# Editing a minibinder against FecR

The methionine that begins the target chain lies against the first helix of a 94-residue minibinder, touching side chains on successive turns. The target is the Fec operon regulator FecR from Oxalobacteraceae, possibly a single domain of it. All structures and binding outcomes here are computed predictions, and none comes from an experiment.

Target sequence: MQAGDGSVSAGSARFNIRLFGQEVCVTCLAGRLRVVQNGNDAELAAGEQLRYRPAHFGIARAVRAGEVSAWRQRLLVFKQSTLAEVVDEVNRYRPGKLILNNDVLGKARVQASFSLDRLDDVIALIQDAYGARVTRLPGGIVLFG

Starting binder: MELRFRLRGNILHIVIIITSRREVSSEVWMDALHRIYLLLGGYPVDFNIEIRPKRLTVIADVDLSEIEDPSDEAALLRILTYNVARRLNREIQN

In silico complex, binder last:
């Protein structure tokens, strides 16, 4: 699972993730977690907590510096955007092209963020949440009807 | 699956529980969790998550304080969350 510019992985576990502003706070309650952010990593046992934000990776016990500012530009952030605006922005970075063939769908409200390393998450969101029919074409072209 | 919503003030409380009759790998559960995050992670949000071999529980407190009309946003999120959860549940049952 990605959360902000980091990722969390777990087996059977119980945990809390809080997203507030650009900060992510991960707390392990049972089991074990692994948290990775841009070359920094930590394992959390039950009762341990880690905070991170772009360019800053906290540590449950030891202080580590995170990478500065480069990761602040690895997310596309959309606040109260239209789906059409999201697709237009994603198309600036993605190889291939996402095409909305539905004006009503294009006007839907979106509040989300996507990693530049996982821009096809946009396809999953549109399909899962907005119920769009997906047609995949050669050259990385994706049609939403 | 079980899906519940409650808006108190500007906090939308969401409970998502997906169960399976067979054991599901943690990788599959983490993918399901990620797809829920794609929907809700654009807001200030507090997730309480439990992964067991046959069950994923996600409790999300979504902060709508910066939204102009929190009731309208909550209504939208109710629809979108149902769509995501239903799709995930269908995939887990297969």
């Amino acid at each position: 699972m990605q959360a902000g510019d980091g990722s969390v992985s777990a087996g059977s576990a119980r945990f809390n993730i809080r997203l507030f502003g650009q900060e992510v706070c991960v707390t392990c309650l049972a089991g074990r977690l692994r948290v990775v952010q841009n070359g920094n990593d930590a394992e959390l046992a039950a009762g341990e907590q880690l905070r991170y934000r772009p360019a800053h990776f906290g540590i449950a016990r030891a202080v580590r510096a995170g990478e500065v500012s480069a990761w602040r530009q690895r997310l596309l952030v959309f606040k109260q955007s239209t789906l059409a605006e999201v697709v237009d922005e994603v198309n600036r970075y993605r190889p291939g092209k996402l095409i909305l063939n539905n004006d009503v769908l294009g006007k839907a409200r979106v509040q989300a963020s996507f990693s530049l390393d996982r821009l096809d998450d946009v396809i999953a969101l549109i399909q899962d949440a907005y119920g769009a029919r997906v047609t995949r074409l050669p050259g990385g072209i994706v049609l939403f009807g | 699956m079980e899906l519940r919503f409650r808006l108190r003030g500007n906090i939308l409380h969401i409970v998502i529980i997906i169960t399976s009759r067979r054991e599901v790998s943690s990788e599959v559960w983490m993918d399901a969790l990620h797809r829920i995050y794609l929907l809700l992670g654009g807001y200030p949000v507090d997730f309480n998550i439990e992964i067991r071999p046959k069950r994923l529980t996600v409790i999300a407190d979504v902060d709508l304080s910066e939204i102009e009309d929190p009731s309208d946003e909550a209504a939208l999120l109710r629809i979108l969350t149902y769509n995501v959860a239903r799709r995930l549940n269908r995939e887990i049952q297969n």

In the starting model, binder helix 1 covers target M1, binder strand 3 pairs with the target strand running from A13 to L19, and binder helix 2 reaches target R109 and Q127 to Y130. Each trial edits the parent, meaning the best binder so far.

## The helices

Trial 1 combines D72→F and E73→Y and is predicted to be neutral. Both acids on binder helix 2 form salt bridges with target R109, and the glutamate also hydrogen-bonds to target Q80. The aromatic rings pack against these same partners, apparently an even trade. The parent stays.

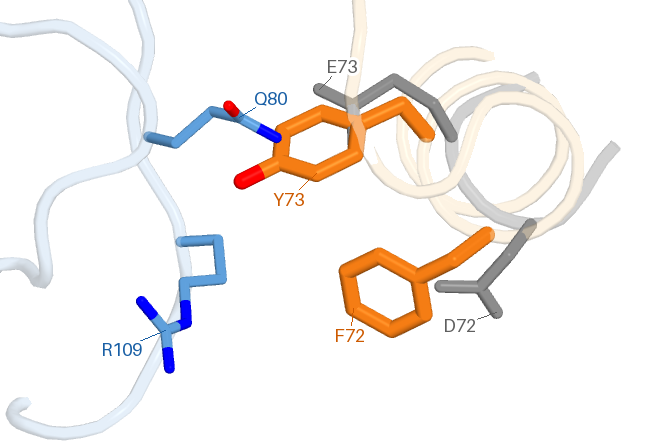
D72→F and E73→Y beside target Q80 and R109, with old side chains gray, new ones orange and target residues blue. These views use one predicted model apiece and draw its polar contacts as dashes; some don't hold up in repeat predictions, and the text doesn't count them.

In trial 2, with S25→P and Y37→S, predicted affinity increases, and both edits are kept. Binder loop position 25 has no stable target contact in either form. On helix 1, the tyrosine touches target M1, Q2, A3 and L19 and hydrogen-bonds to the G4 backbone, whereas serine touches only M1. Relief of crowding may explain the gain, but so may a loop stiffened by proline.

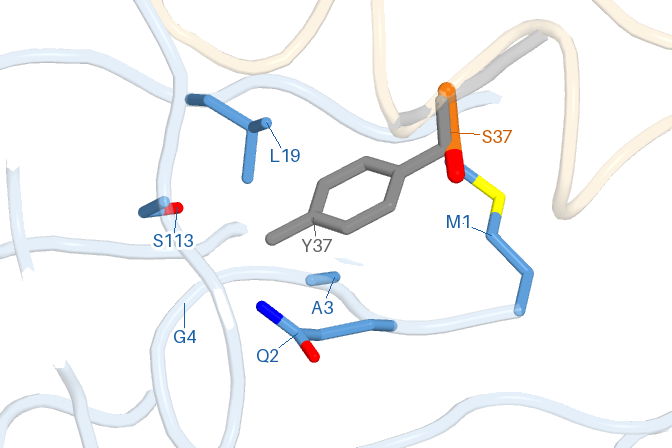
Y37→S among target M1, Q2, A3, G4 and L19.

S26→D and L39→I, in trial 3, leave predicted affinity about level and are set aside. Both lie on helix 1. Aspartate meets target G11 as serine does, and isoleucine adds target A129 to the leucine's contact with L125. Losses elsewhere, including the backbone hydrogen bond from binder G42 to target Q111, may offset this.

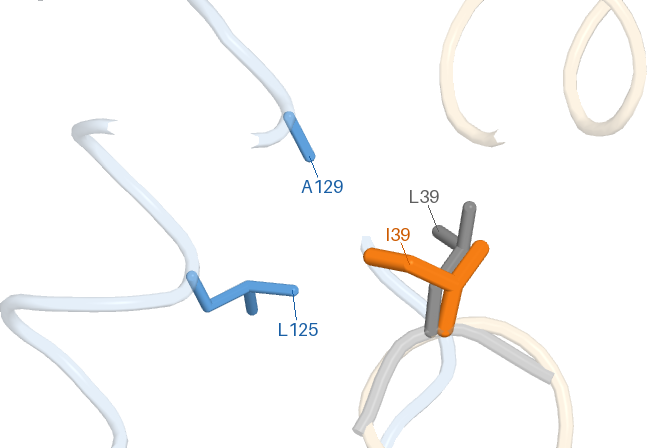
L39→I next to target L125 and A129.

Trial 4 makes D72→E alone and is predicted to be neutral, so the parent stands. The longer acid only grazes target R109 and loses the salt bridge, which suggests that this ion pair contributes little.

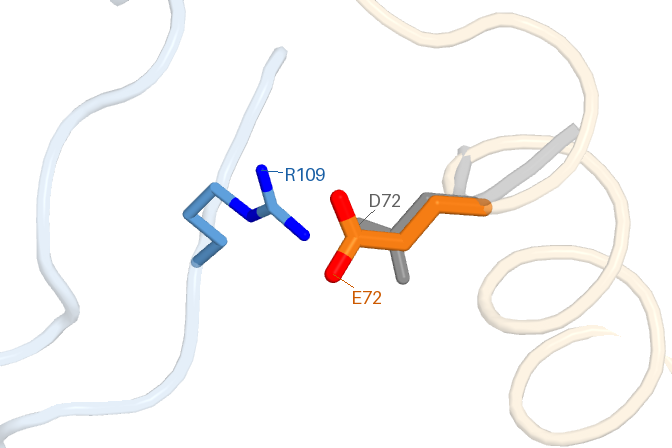
D72→E near target R109.

## The paired strand and its neighbors

Trial 5, I51→E with E73→D, underperforms in silico and is dropped. In the parent, I51 on strand 3 rests against target S12 and F15, while binder E73 engages target Q80 and R109. The variant cannot be placed reliably on the target, so its contacts are unknown. A charge beside the phenyl ring is a plausible cost, but neither edit is isolated.

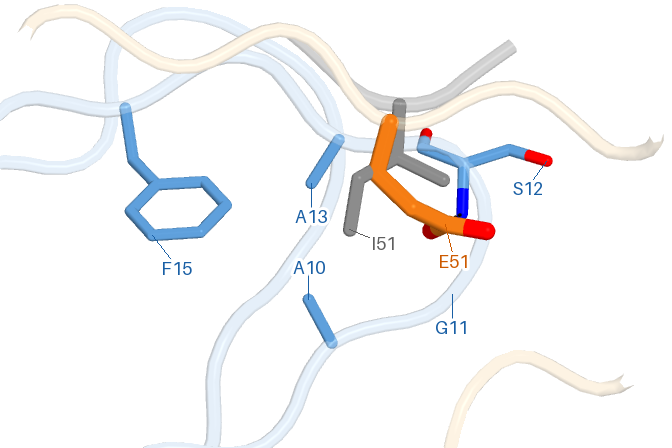
I51→E with target S12, A13 and F15.

V45→A and F47→S, in trial 6, are predicted to be neutral and are not retained. The smaller side chains give up packing on target M1, I17 and L19, and the binder shifts. Their backbone hydrogen bonds to the target strand survive, which may be why the loss is tolerated.

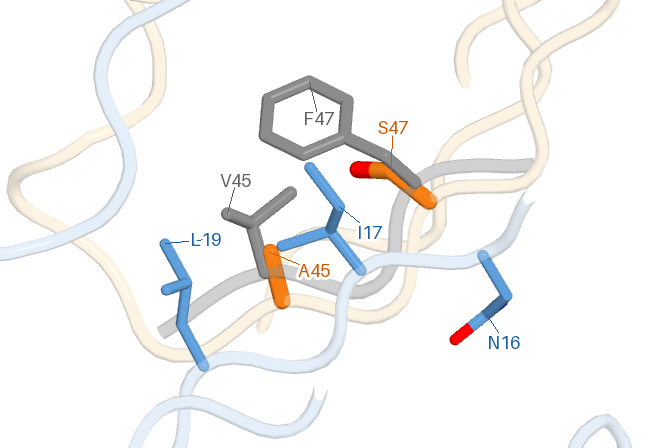
V45→A and F47→S along target N16, I17 and L19, with the old binder overlaid on the new pose.

Trial 7 introduces H34→Y and R52→E, a pair predicted to diminish binding. On helix 1, tyrosine keeps the histidine's hydrogen bonds to target R118 and D121 but loses the one to the Q2 backbone. Binder S37 and F47 also leave target M1, perhaps displaced by the larger ring. Strand position 52 only brushes target S12 either way, although its charge reversal could matter. Neither edit is kept.

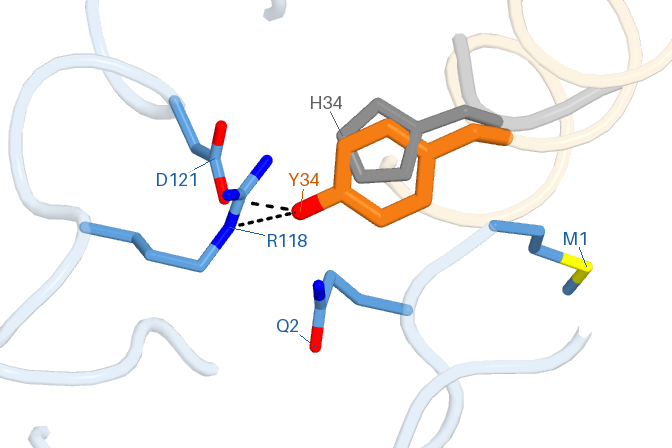
H34→Y among target M1, Q2, R118 and D121.

## Helix 1 and the loops

P44→N, the sole edit in trial 8, is predicted to be beneficial and joins the parent. In the loop before strand 3, asparagine preserves the proline's packing on target F20 and adds a hydrogen bond to the G21 backbone. Binder D46 regains a salt bridge with target R18, and binder F47 again touches target L19. The new bond and a freer backbone may help seat the strand.

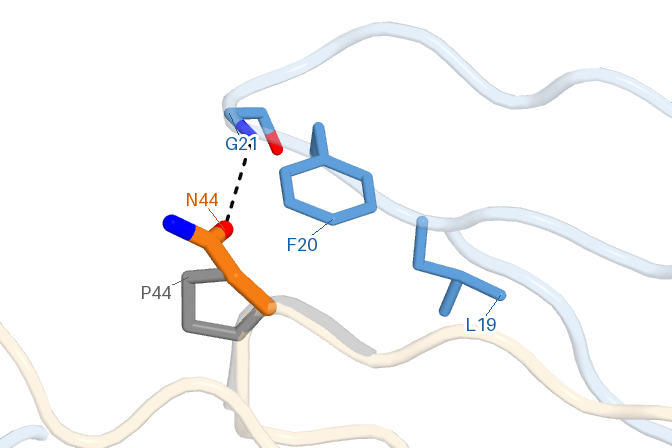
P44→N beside target L19, F20 and G21.

With L33→F in trial 9, predicted affinity decreases sharply, and leucine stays. The leucine on helix 1 lies against target M1, while the variant yields no dependable binding arrangement. The rigid ring probably fits this space poorly, though there are no contacts to confirm it.

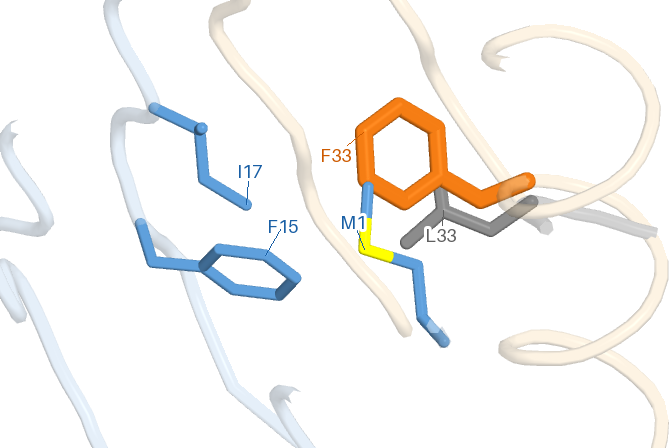
L33→F near target M1, F15 and I17.

Trial 10, Y43→L, is predicted to be deleterious and is discarded. Both side chains contact target Q111 from the loop after helix 1. Nearby backbone hydrogen bonds form with target Q111 and S113, while binder V45 loses its packing on target L19. These mixed changes do not clearly explain the decline.

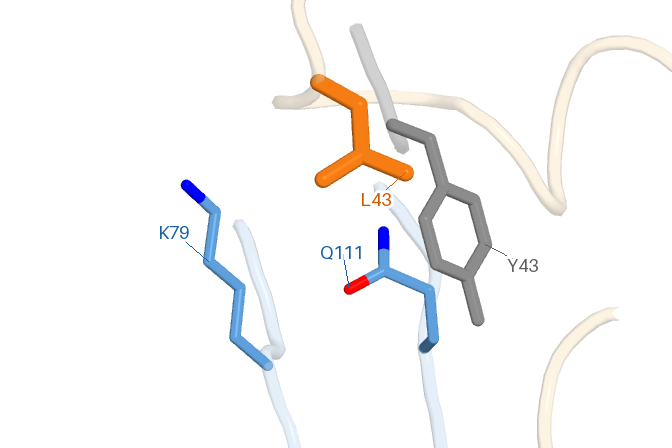
Y43→L with target K79 and Q111.

Trial 11 pairs N10→H with Y82→E and outperforms the parent in silico, so both carry forward. Neither position, one in a loop and the other on helix 2, holds a consistent target contact before or after. The interface offers no explanation.

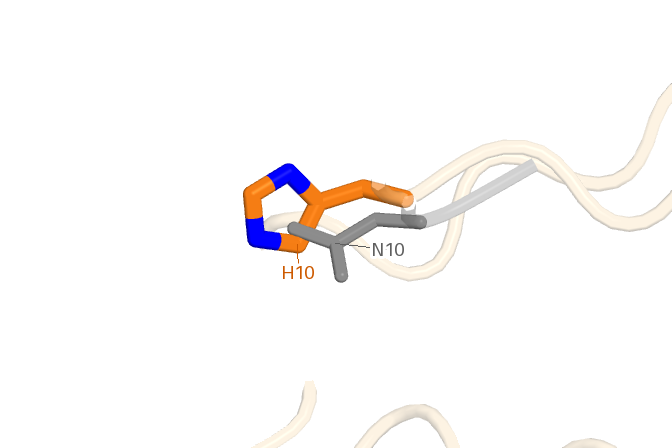
N10→H, with no target residue close enough to draw.

## Around target M1 and F15

In trial 12, L33→M and I51→T are predicted to be strongly deleterious, and neither is adopted. Methionine still touches target M1. Threonine keeps the strand pairing with target A13 and adds hydrogen bonds to the G11 and A13 backbone, but loses the isoleucine's packing on S12 and F15. As in trial 5, a polar residue may be a poor cover for that ring, although the methionine could share the blame.

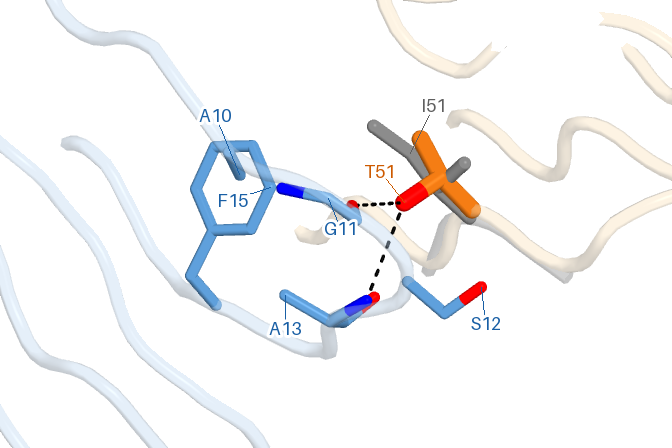
I51→T beside target G11, S12, A13 and F15.

Trial 13 brings S37→F and E73→W, and the design underperforms in silico by a wide margin. Phenylalanine reaches beyond target M1 to I17, while binder F47 and I49 lose contact with that methionine. Tryptophan trades the salt bridge with target R109 for packing on Q80, R109 and V110. Crowding at binder position 37 would agree with trial 2, but the effects are not separated. The parent is unchanged.

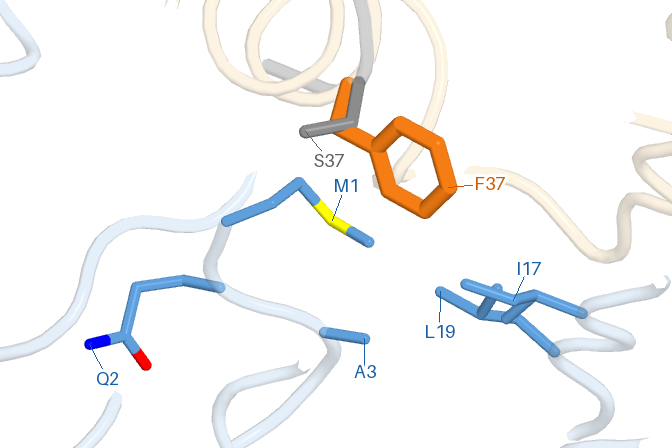
S37→F among target M1, Q2, I17 and L19.

M30→F, alone in trial 14, is predicted to diminish binding greatly and is rejected. On helix 1, the ring retains the methionine's contacts with target M1, S9 and A10 and adds V8 and F15. Touching more residues need not mean a better fit, and a slender, flexible chain probably suits this space better.

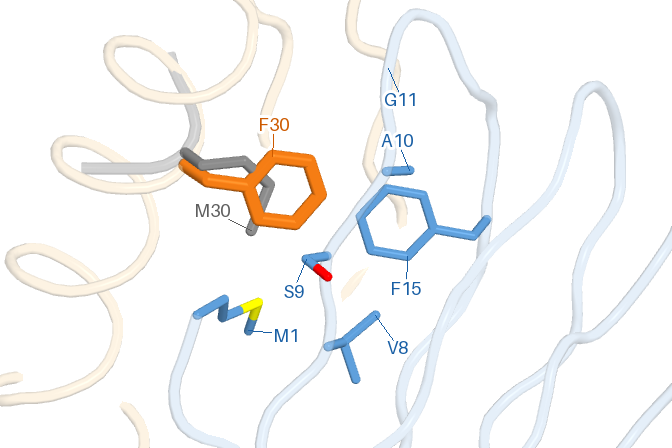
M30→F against target M1, V8, S9, A10 and F15.

## The target's helical edge

Trial 15 combines Y43→R and L80→Q, which together are predicted to boost binding and enter the parent. Arginine lies against target Q111 as tyrosine does. On helix 2, the leucine packs against target A129 and Y130, whereas glutamine both touches Y130 and hydrogen-bonds to it. An amide may suit that partly polar neighbor, but either edit could account for the gain.

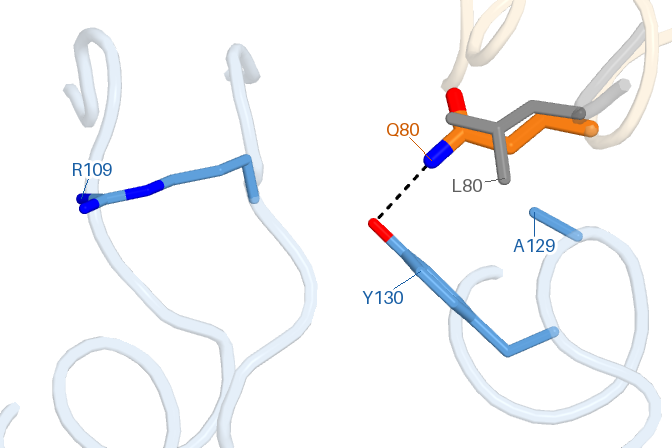
L80→Q near target R109, A129 and Y130.

With L39→K and Q80→I in trial 16, predicted affinity holds about steady, and the parent remains. The leucine only skims target Q111, L125 and A129, and neither replacement keeps a lasting contact as the binder shifts. The hydrogen bond to target Y130 disappears, so it seems dispensable.

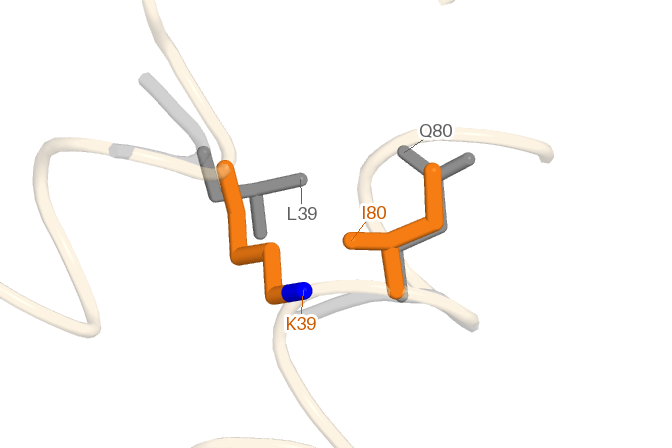
L39→K and Q80→I, with the old binder overlaid on the new pose and no target residue close enough to draw.

Trial 17, R35→Y with R52→A, is predicted to be neutral and is not carried forward. Tyrosine on helix 1 gives up the salt bridge to target D128, while strand position 52 still just grazes target S12. The binder moves, and its N83 leaves target A129. This edge appears to tolerate rearrangement.

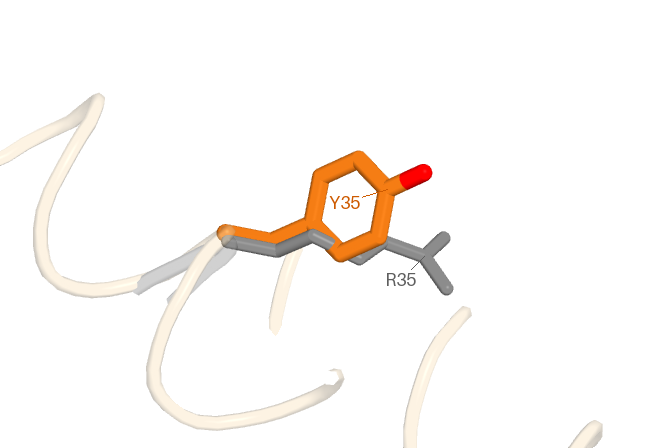
R35→Y, with the old binder overlaid on the new pose and no target residue within drawing range.

## Where helix 1 meets strand 3

Trial 18 makes H34→A and I49→N, and predicted affinity decreases. Alanine touches target M1 but lacks the histidine's hydrogen bond to target R118. Asparagine maintains pairing and packing with target F15 but loses the isoleucine's contact with M1, and the binder shifts. Either the missing bond or an amide in a hydrophobic patch could be responsible, and both edits are dropped.

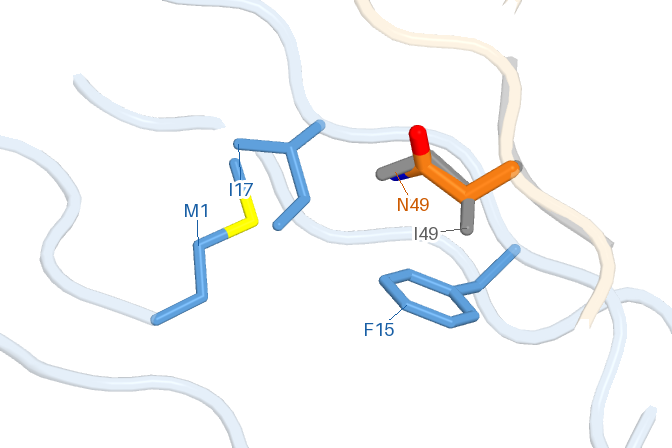
I49→N beside target M1, F15 and I17, with the old binder overlaid on the new pose.

S37→Y and Q80→L restore starting residues in trial 19 and are predicted to be deleterious, leaving the parent in place. Tyrosine again reaches past target M1 to Q2, A3, G4 and L19, while leucine loses the glutamine's contact with target Y130. Binder F47 and I49 come away from target M1, as in trial 13. This supports crowding by a ring at binder position 37 without isolating it.

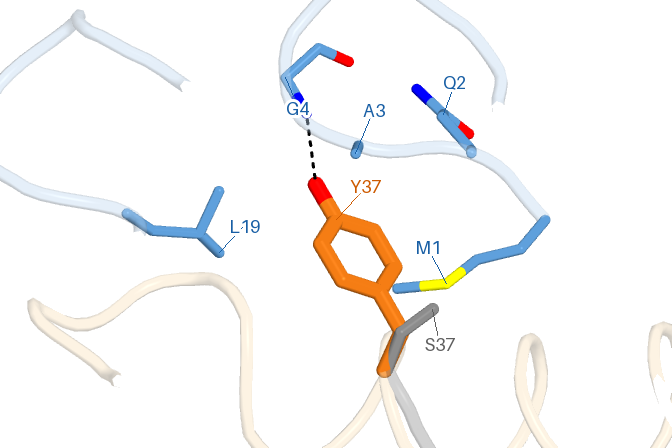
S37→Y among target M1, Q2, A3, G4 and L19, with the old binder overlaid on the new pose.

## The whole interface

The best design comes from trial 15 and far outperforms the start in silico, with a confidently modelled interface. It carries N10→H, S25→P, Y37→S, Y43→R, P44→N, L80→Q and Y82→E.

Final binder: MELRFRLRGHILHIVIIITSRREVPSEVWMDALHRISLLLGGRNVDFNIEIRPKRLTVIADVDLSEIEDPSDEAALLRIQTENVARRLNREIQN

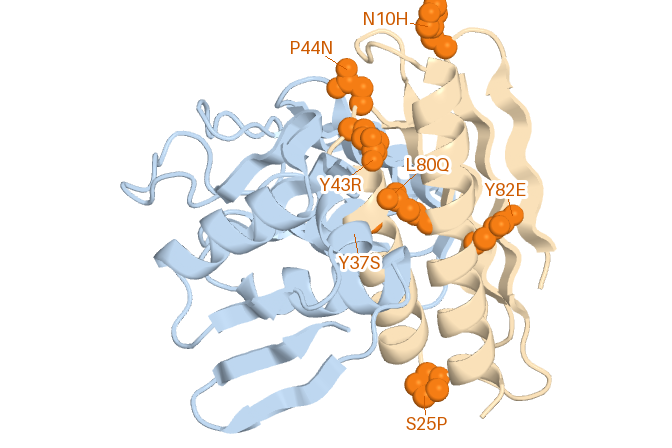
The final complex, with the target pale blue, the binder pale orange and side chains that differ from the start as orange spheres.

The predictions favor a binder that pairs its backbone with target A13 to L19 and covers target M1 and F15 with nonaromatic hydrophobic side chains, here binder M30, L33, I49 and I51. They also favor asparagine at binder position 44, bonded to the target G21 backbone, which is the only gain traced to a single edit. Paired edits lend weaker support to a small serine at binder position 37, histidine at 34, and arginine at 43 together with glutamine at 80. The salt bridges to target R109 and D128, and the side chains at binder positions 45 and 47, appear replaceable.

On the binder, the predictions argue most clearly against phenylalanine at 30 or 33, and also against leucine at 43. Aromatic rings at 37 and polar residues at 49 or 51 are probably best avoided too, even where they add contacts.